# A nanobody against plant L-dopachrome isomerase

The surface this nanobody covers on L-dopachrome isomerase, a land plant protein, is mostly loop. It brings together the N-terminus, a loop running into a short helical stretch, a little of the middle of the chain and the C-terminal tail. Aromatic rings, basic side chains and exposed backbone all lie within reach.

Target sequence: MPTLNLYTNVPVDTVVASDILKDATKAVAKIIGKPESYVMILLNGSVPIAFAGTEAPAAYGELISIGGLGPSVNGKLSSTIAEILETKLSIDCSRFYIKFYDVQRSFFGFNGSTF

Starting nanobody sequence: QVQLQESGGGLVAAGGSLRLSCAASGNNFILARMGWYRQAPGKERELVASIDIFGETKYADSVKGRFTISRDNAKNTVYLAMASLKPEDTAVYYCAAIDPENISDDPDDESAYNYWGQGTQVTVSS

In silico complex, binder last:
């Protein structure tokens, strides 16, 4: 149920997208301490983004989880996801925002119900 | 409050079969992992088998090939089919489940199990 939603103004081809999805799944699962089978990663390329008034390469992320978040974990998530985006898409880590959401299980739907 | 209710225990001859069932009820119908622990007299409680919502299973080495765990998500029920039973399988069998918040990448972590049944006796006579 850890869910990472990524947006970038960089175009992302299918091969690079697959690599990012794979790396992000492993990183999120390991850092949060939940099985990979519970992780969902969304990657949205070619989304118009302006940051600091310019359209240079940038990204925005949202990470939602039922627990497992906190200052130390969030710092590791922020730096690791930033490194993936820099390595794979050449997005400078200074042009990446990520927001973290610790949600209650009743506010997270799955299989026609809530957790 | 989630409640777990075991059924299907009893007395069976060695080499026989039993099928345990455990039904979950309460305000939360999605449990991340469900499983069976057992405790023989004078021994520590041990994992027998577990299964998550995606069907991934774990078995104790001592029961591999003889026991099969399955799960019906729609009925919130977990089953343990026990075949080729041995006297050493004699124990109280406990149904247990993990809340989604507690799920980890270690299916053997007993401390992650939030919910426990009262247990059902399985006795295998020689």
């Amino acid at each position: 149920m850890p869910t990472l939603n990524l947006y970038t103004n960089v175009p992302v081809d299918t091969v690079v997208a697959s690599d990012i999805l794979k790396d992000a799944t492993k990183a999120v699962a390991k850092i949060i301490g939940k099985p990979e089978s519970y992780v969902m990663i969304l990657l949205n390329g070619s989304v118009p983004i302006a940051f600091a008034g310019t359209e240079a390469p940038a990204a925005y992320g949202e990470l939602i989880s039922i627990g497992g978040l906190g200052p130390s974990v969030n710092g590791k998530l922020s730096s690791t996801i930033a490194e993936i985006l820099e390595t794979k898409l050449s997005i400078d880590c200074s042009r990446f925002y990520i927001k973290f959401y610790d949600v209650q299980r009743s506010f997270f739907g799955f299989n026609g119900s809530t957790f | 409050q989630v409640q777990l209710q075991e059924s299907g225990g009893g007395l069976v001859a060695a080499g026989g079969s039993l099928r345990l069932s455990c039904a979950a009820s309460g305000n939360n119908f999605i449990l991340a992992r469900m499983g069976w622990y057992r405790q023989a007299p004078g021994k520590e409680r041990e994992l027998v088998a577990s299964i998550d919502i995606f069907g991934e299973t774990k078995y104790a080495d001592s029961v591999k090939g003889r026991f099969t765990i399955s799960r019906d998500n729609a009925k919130n029920t977990v089953y343990l089919a026990m075949a080729s039973l041995k006297p050493e399988d004699t124990a109280v069998y406990y149904c247990a489940a993990i809340d989604p918040e507690n799920i980890s990448d270690d299916p053997d972590d007993e401390s992650a199990y939030n919910y426990w049944g009262q247990g059902t006796q399985v006795t295998v006579s020689s």

All structures and binding outcomes here are computed predictions, and none comes from an experiment. Numbering runs sequentially along each chain, with no antibody scheme applied. Mutations are always in the binder, and each mutant is built on and compared with the best design so far, which I call the template.

## CDR1 and the target's C-terminal tail

For this binder, I to H at position 30 with A to V at position 32 is predicted to help binding. The starting design cannot be placed reliably on the target, so there are no old contacts to compare. In the mutant, H30 lies against target F110 and S113 and hydrogen bonds to the backbone of F110, while its main chain pairs with that of target T114 and F115. Binder V32 rests on target Y38 and F115, and its backbone hydrogen bonds to Y38.

A polar ring beside exposed backbone and a small hydrophobic group between aromatics both make chemical sense, though this mutant cannot divide the credit between the two CDR1 mutations. It becomes the template.

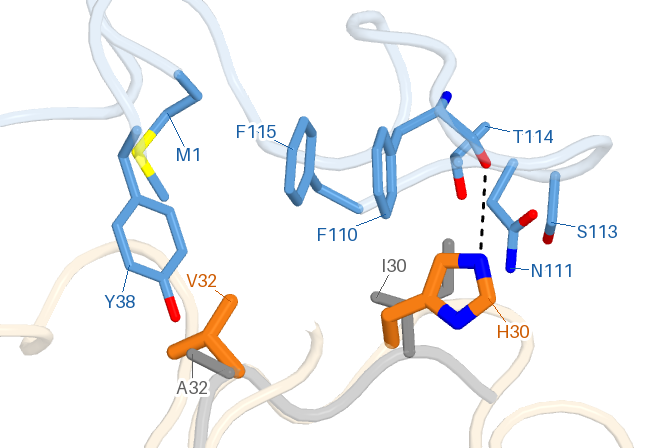
I to H at position 30 and A to V at position 32 near target Y38, F110 and S113 to F115, with old side chains gray, new ones orange and target residues blue. Each close-up shows one of several predicted models, with close polar atoms joined by dashes; only those that persist from model to model count as bonds in the text.

## The loops facing target K34 and R105

Following I to L at position 103, in CDR3, the modelled complex is more stable. The isoleucine touches target M1, K34, P35 and Y38. Leucine keeps the packing on P35 and Y38, and its backbone now hydrogen bonds to K34. The two side chains are isomers, so I suspect shape: moving the branch away from the main chain may let the loop settle better. L103 is carried forward.

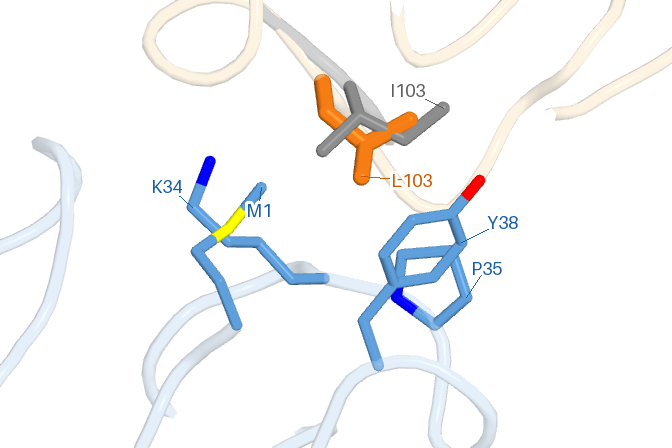
I to L at position 103, with target M1, K34, P35 and Y38.

For F to E at position 29 with S to T at position 104, the model expects binding to hold about level. In CDR1, F29 leans on target R105 and bonds through its backbone to target S113. Glutamate leaves R105 to pack and hydrogen bond at S113, and binder H30 loses its own packing there. Position 104, in CDR3, only grazes the target either way. This looks like an even trade, and the template stays.

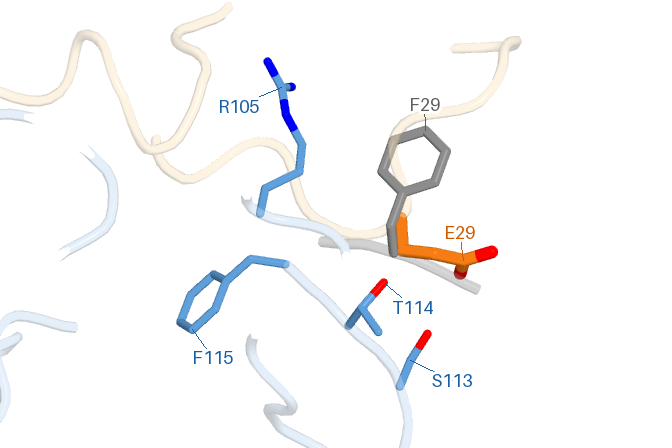
F to E at position 29, with target R105, S113, T114 and F115.

Benchmarked against the template, S to T at position 104 alone ranks about equally for predicted binding. Both side chains just brush target G33 and P35, so the added methyl probably has little to press against. It follows that the glutamate in the previous mutant is probably near neutral too. The template is unchanged.

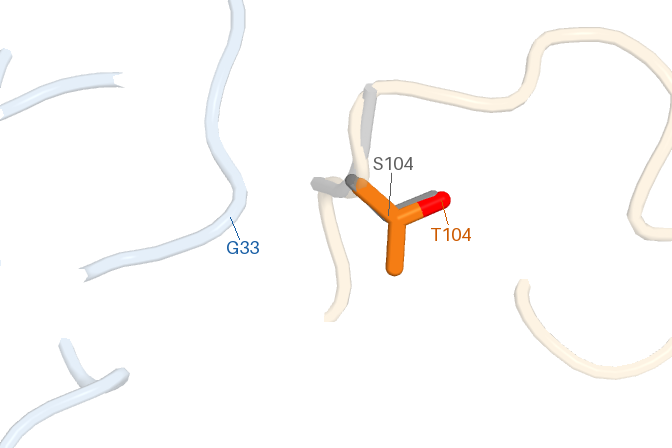
S to T at position 104, beside target G33.

## The loops around target Y38

With D to T at position 52 and L to W at position 103, interaction with the target is predicted to be strongly disfavoured. In the template, D52 of CDR2 touches and hydrogen bonds to target Y38, and binder L103 lies on the same tyrosine. The mutant has no dependable binding mode. Tryptophan may be too bulky, or threonine a poor substitute for the carboxylate, but I cannot separate the two. Neither is kept.

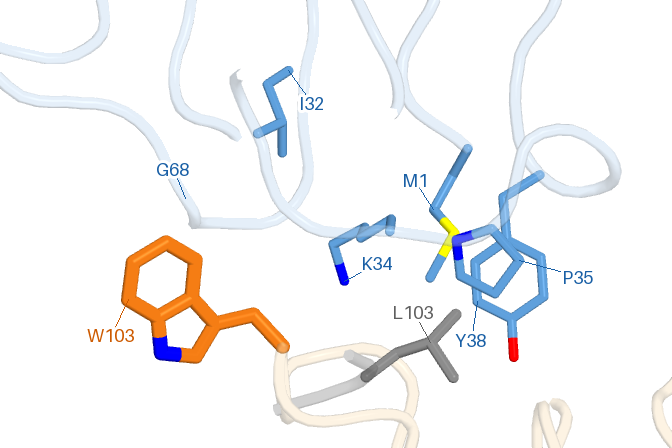
L to W at position 103, with target M1, K34, P35 and Y38.

For this binder, combining F to Y at position 54, E to S at position 101, L to F at position 103 and S to G at position 104 is computed to hinder binding severely. In the template, F54 of CDR2 covers target S37, Y38 and F110. In CDR3, E101 touches target I66, and both E101 and L103 make backbone hydrogen bonds to target K34. The mutant finds no convincing placement, leaving no new contacts to show which mutation matters. It is set aside.

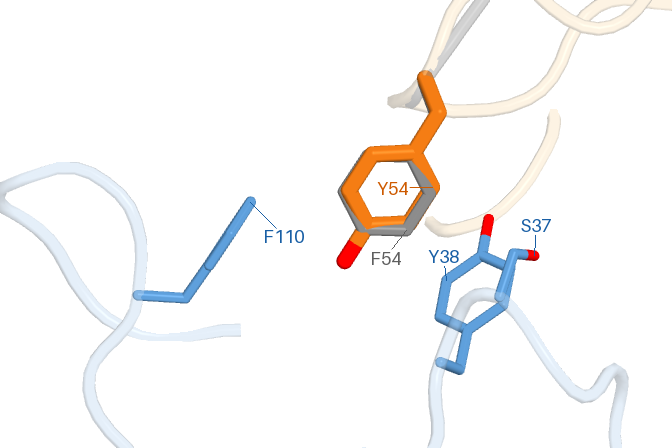
F to Y at position 54, laid onto the template's pose, with target S37, Y38 and F110.

Following H to T at position 30, D to V at position 99, L to F at position 103 and S to N at position 104, the predicted complex is less stable. Binder T30 bonds to the backbone of target T114 and touches F115, but lacks histidine's contacts with F110, N111 and S113. Binder V32 also loses its bond to target Y38 and its packing on F115.

In CDR3, valine gives up the salt bridge from D99 to target R105, although binder E101 forms one instead. F103 keeps leucine's contacts and adds target M1, while N104 stays marginal. A looser CDR1 is a plausible cause, but nothing isolates it. The template stands.

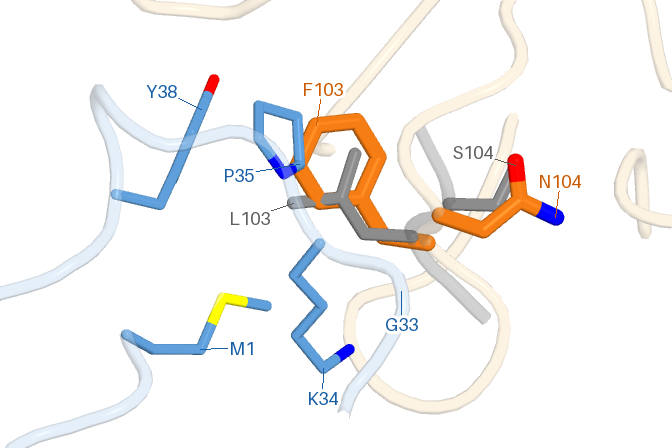
L to F at position 103 and S to N at position 104, with target M1, G33, K34, P35 and Y38.

For F to Y at position 54, E to L at position 101, L to Y at position 103 and S to H at position 104, the model expects binding to fall sharply. The template's F54 and L103 both lie on target Y38, and its E101 on target I66, whereas the mutant cannot be positioned with confidence. Extra bulk and hydroxyl groups might disturb that packing, but there are no new contacts to confirm this. None of these mutations is retained.

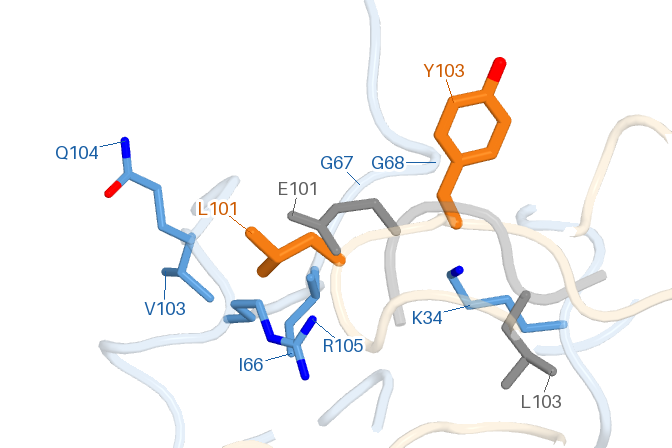
L to Y at position 103 and E to L at position 101, laid onto the template's pose, with target K34, I66 and R105.

## The patch around target F110 and N111

Set against the template, the mutant with I to W at position 53, E to I at position 56, D to Q at position 99 and S to T at position 104 ranks higher for predicted binding. In CDR2, I53 touches target Y38 and F110. Tryptophan spreads over F110 and N111, with a hydrogen bond from its backbone to Y38. Binder I56 skims target S37, where glutamate has no lasting contact, and T104 remains peripheral. Binder Q99 hardly reaches target R105, so the aspartate's salt bridge seems dispensable here.

Nearby, binder D52 gains a hydrogen bond to target S37, and H30 shifts its bonding from the backbone of target F110 to that of T114 and F115. The broad indole is a tempting explanation, but the gain belongs to the whole set, which becomes the template.

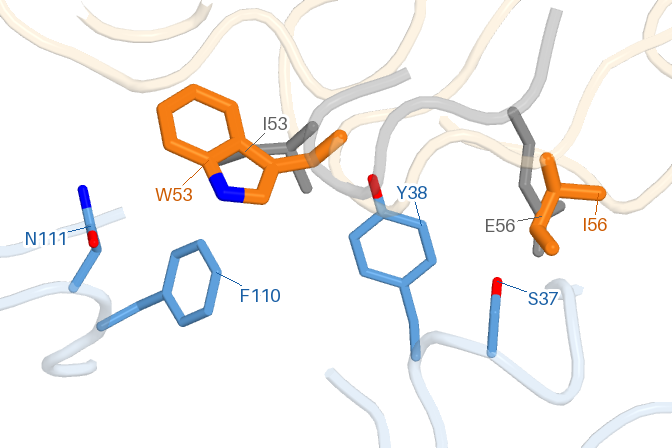
I to W at position 53 and E to I at position 56, with target S37, Y38, F110 and N111.

With H to I at position 30, which restores the starting residue, interaction is expected to be disfavoured. Isoleucine still sits on target F110 and F115 and keeps the main-chain pairing with F115. It cannot make histidine's side-chain hydrogen bonds to target N111 and the backbone of T114 and F115. Since this mutation comes alone, it suggests that the tail needs a polar partner as well as packing. H30 stays.

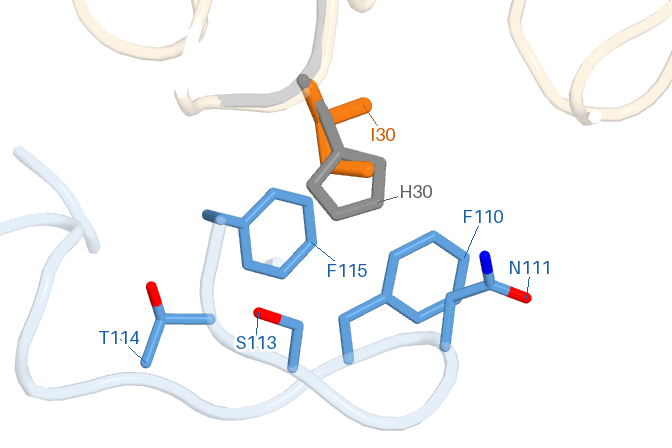
H to I at position 30, with target F110, N111, S113, T114 and F115.

## Along CDR3 and across to CDR2

For this binder, F to Y at position 29, D to H at position 52, P to V at position 100 and L to M at position 103 are together predicted to hinder binding greatly. Binder Y29 only brushes target R105, where phenylalanine packs against it. H52 preserves aspartate's contacts, while V100 and M103 keep the earlier packing and add target I66 and K34 respectively, though M103 loses the backbone bond to K34.

Meanwhile binder H30 gains contact with target Y38 and loses its side-chain bonds to the tail's backbone. That rearrangement may matter, but no single mutation can be blamed. The template is kept.

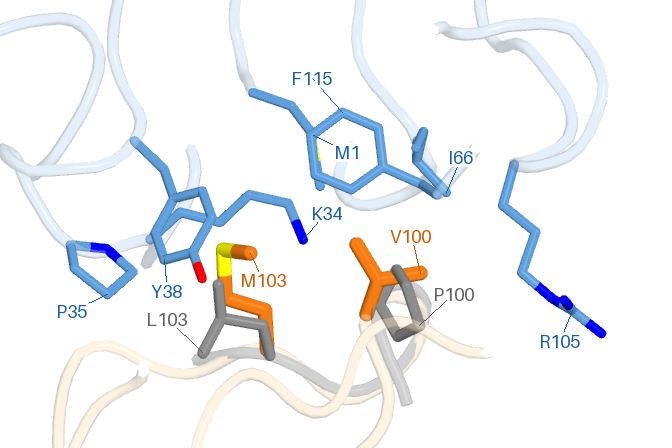
L to M at position 103 and P to V at position 100, with target K34, P35, Y38, I66, R105 and F115.

Following D to L at position 105, in CDR3, the modelled complex is much less stable. Both residues lie against target G33 and K34 and pair their backbone with G33, so the local contacts do not explain the drop. Farther off, binder F29 leaves target R105, L103 leaves target M1 and H30 loses a bond to target F115, while P100 gains a backbone bond to target K34. A negative charge near that lysine may be useful, though this is conjecture. The template retains D105.

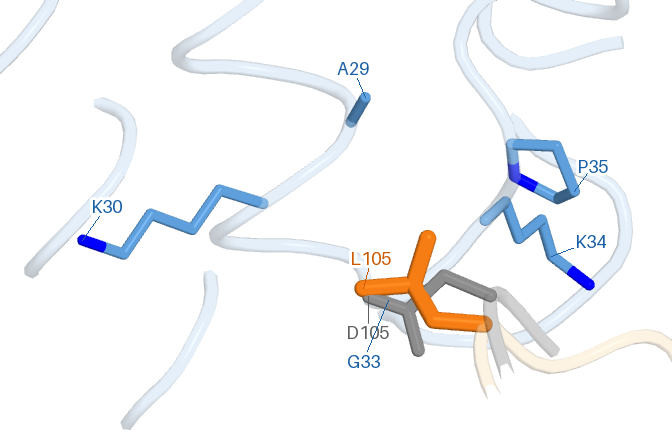
D to L at position 105, with target A29, K30, G33, K34 and P35.

For P to R at position 100, the model expects binding to fall steeply. This CDR3 proline nestles against target R105 and F115, and with arginine no reliable complex emerges. A long cation beside the target's own arginine could bring both crowding and repulsion, and removing proline may also slacken the loop. P100 stays.

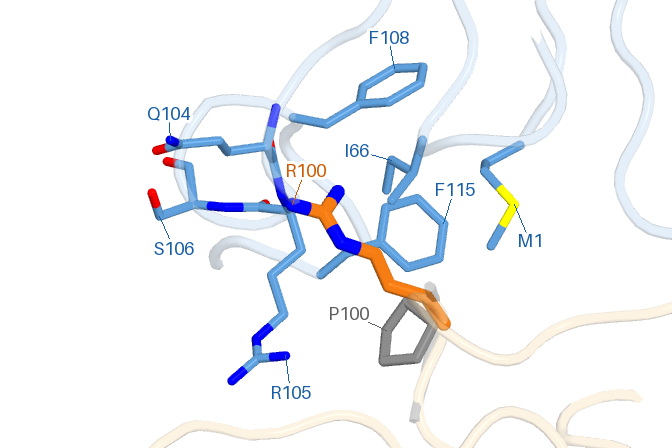
P to R at position 100, laid onto the template's pose, with target I66, R105, F108 and F115.

Compared with the template, L to V at position 103 ranks far lower for predicted binding. Valine keeps target M1 and P35 and the backbone bond to K34, but no longer reaches Y38. Binder D52 also loses its hold on target S37 and Y38. Length is probably only part of it, since isoleucine reaches Y38 and still trails leucine. Both valine and isoleucine branch next to the backbone, which may fit poorly here. Leucine remains.

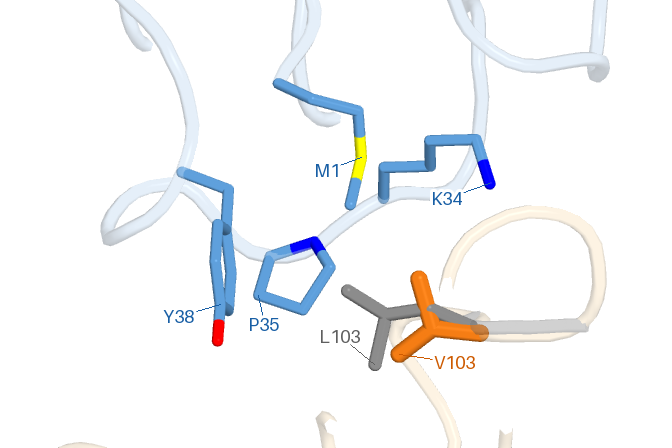
L to V at position 103, with target M1, K34, P35 and Y38.

With D to L at position 52, interaction is predicted to be disfavoured. Aspartate hydrogen bonds to target S37 and rests against Y38, whereas leucine touches only target P35. The side chains have similar outlines, so I infer that this hydroxyl-bearing spot prefers a hydrogen bond acceptor. The template keeps D52.

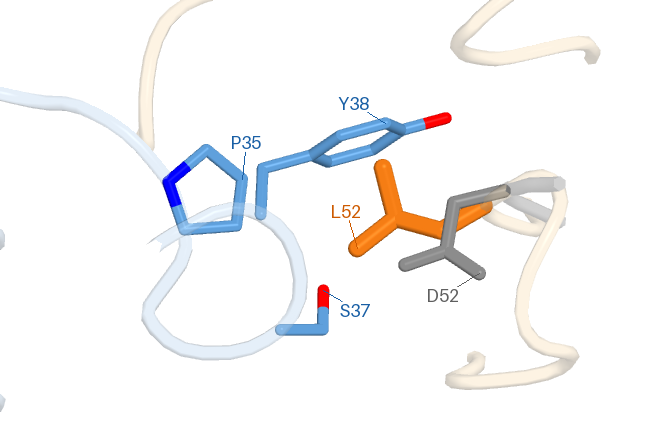
D to L at position 52, with target P35, S37 and Y38.

For this binder, N to D at position 102 with P to L at position 107 is computed to be roughly binding-neutral. Neither CDR3 position holds a persistent contact with the target before or after, which probably explains the tolerance. The template does not change.

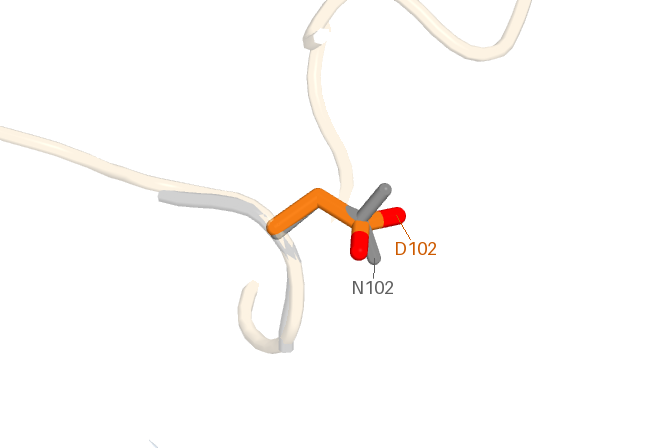
N to D at position 102, with no target residue close enough to draw.

## The interface as a whole

The best design overall carries H30, V32, W53, I56, Q99, L103 and T104 in place of the starting residues. Its predicted binding is far better than that of the start, although confidence in the modelled interface is only moderate.

Final nanobody sequence: QVQLQESGGGLVAAGGSLRLSCAASGNNFHLVRMGWYRQAPGKERELVASIDWFGITKYADSVKGRFTISRDNAKNTVYLAMASLKPEDTAVYYCAAIQPENLTDDPDDESAYNYWGQGTQVTVSS

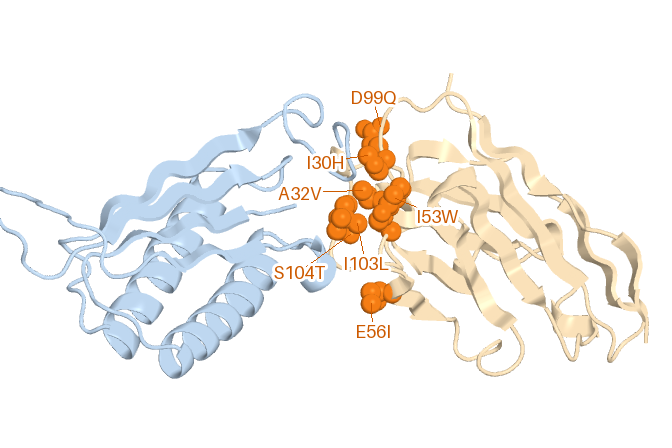
The whole final complex, with the target pale blue, the binder pale orange and side chains that differ from the start as orange spheres.

The predictions favour a binder that surrounds target Y38 with all three CDRs while hydrogen bonding to the C-terminal tail. In CDR1, that means histidine at position 30, which both packs and bonds, alongside a small hydrophobic residue at 32. In CDR2, it means aspartate at 52 for target S37, with aromatics at 53 and 54 over target F110. The support for positions 32, 53 and 54 comes only from combined mutations.

In CDR3, the predictions favour proline at 100 against target R105 and F115, leucine at 103 against target P35 and Y38, and aspartate at 105 beside target K34. Binder E101 supplies the salt bridge to target R105 in the final model. Positions 29, 102, 104 and 107 appear to allow some variation.

The changes to avoid are aliphatic replacements for the polar residues at binder positions 30, 52 and 105, arginine at 100, and a beta-branched residue at 103. Every mutant with an aromatic or methionine at 103 also loses predicted binding, though always in the company of other mutations.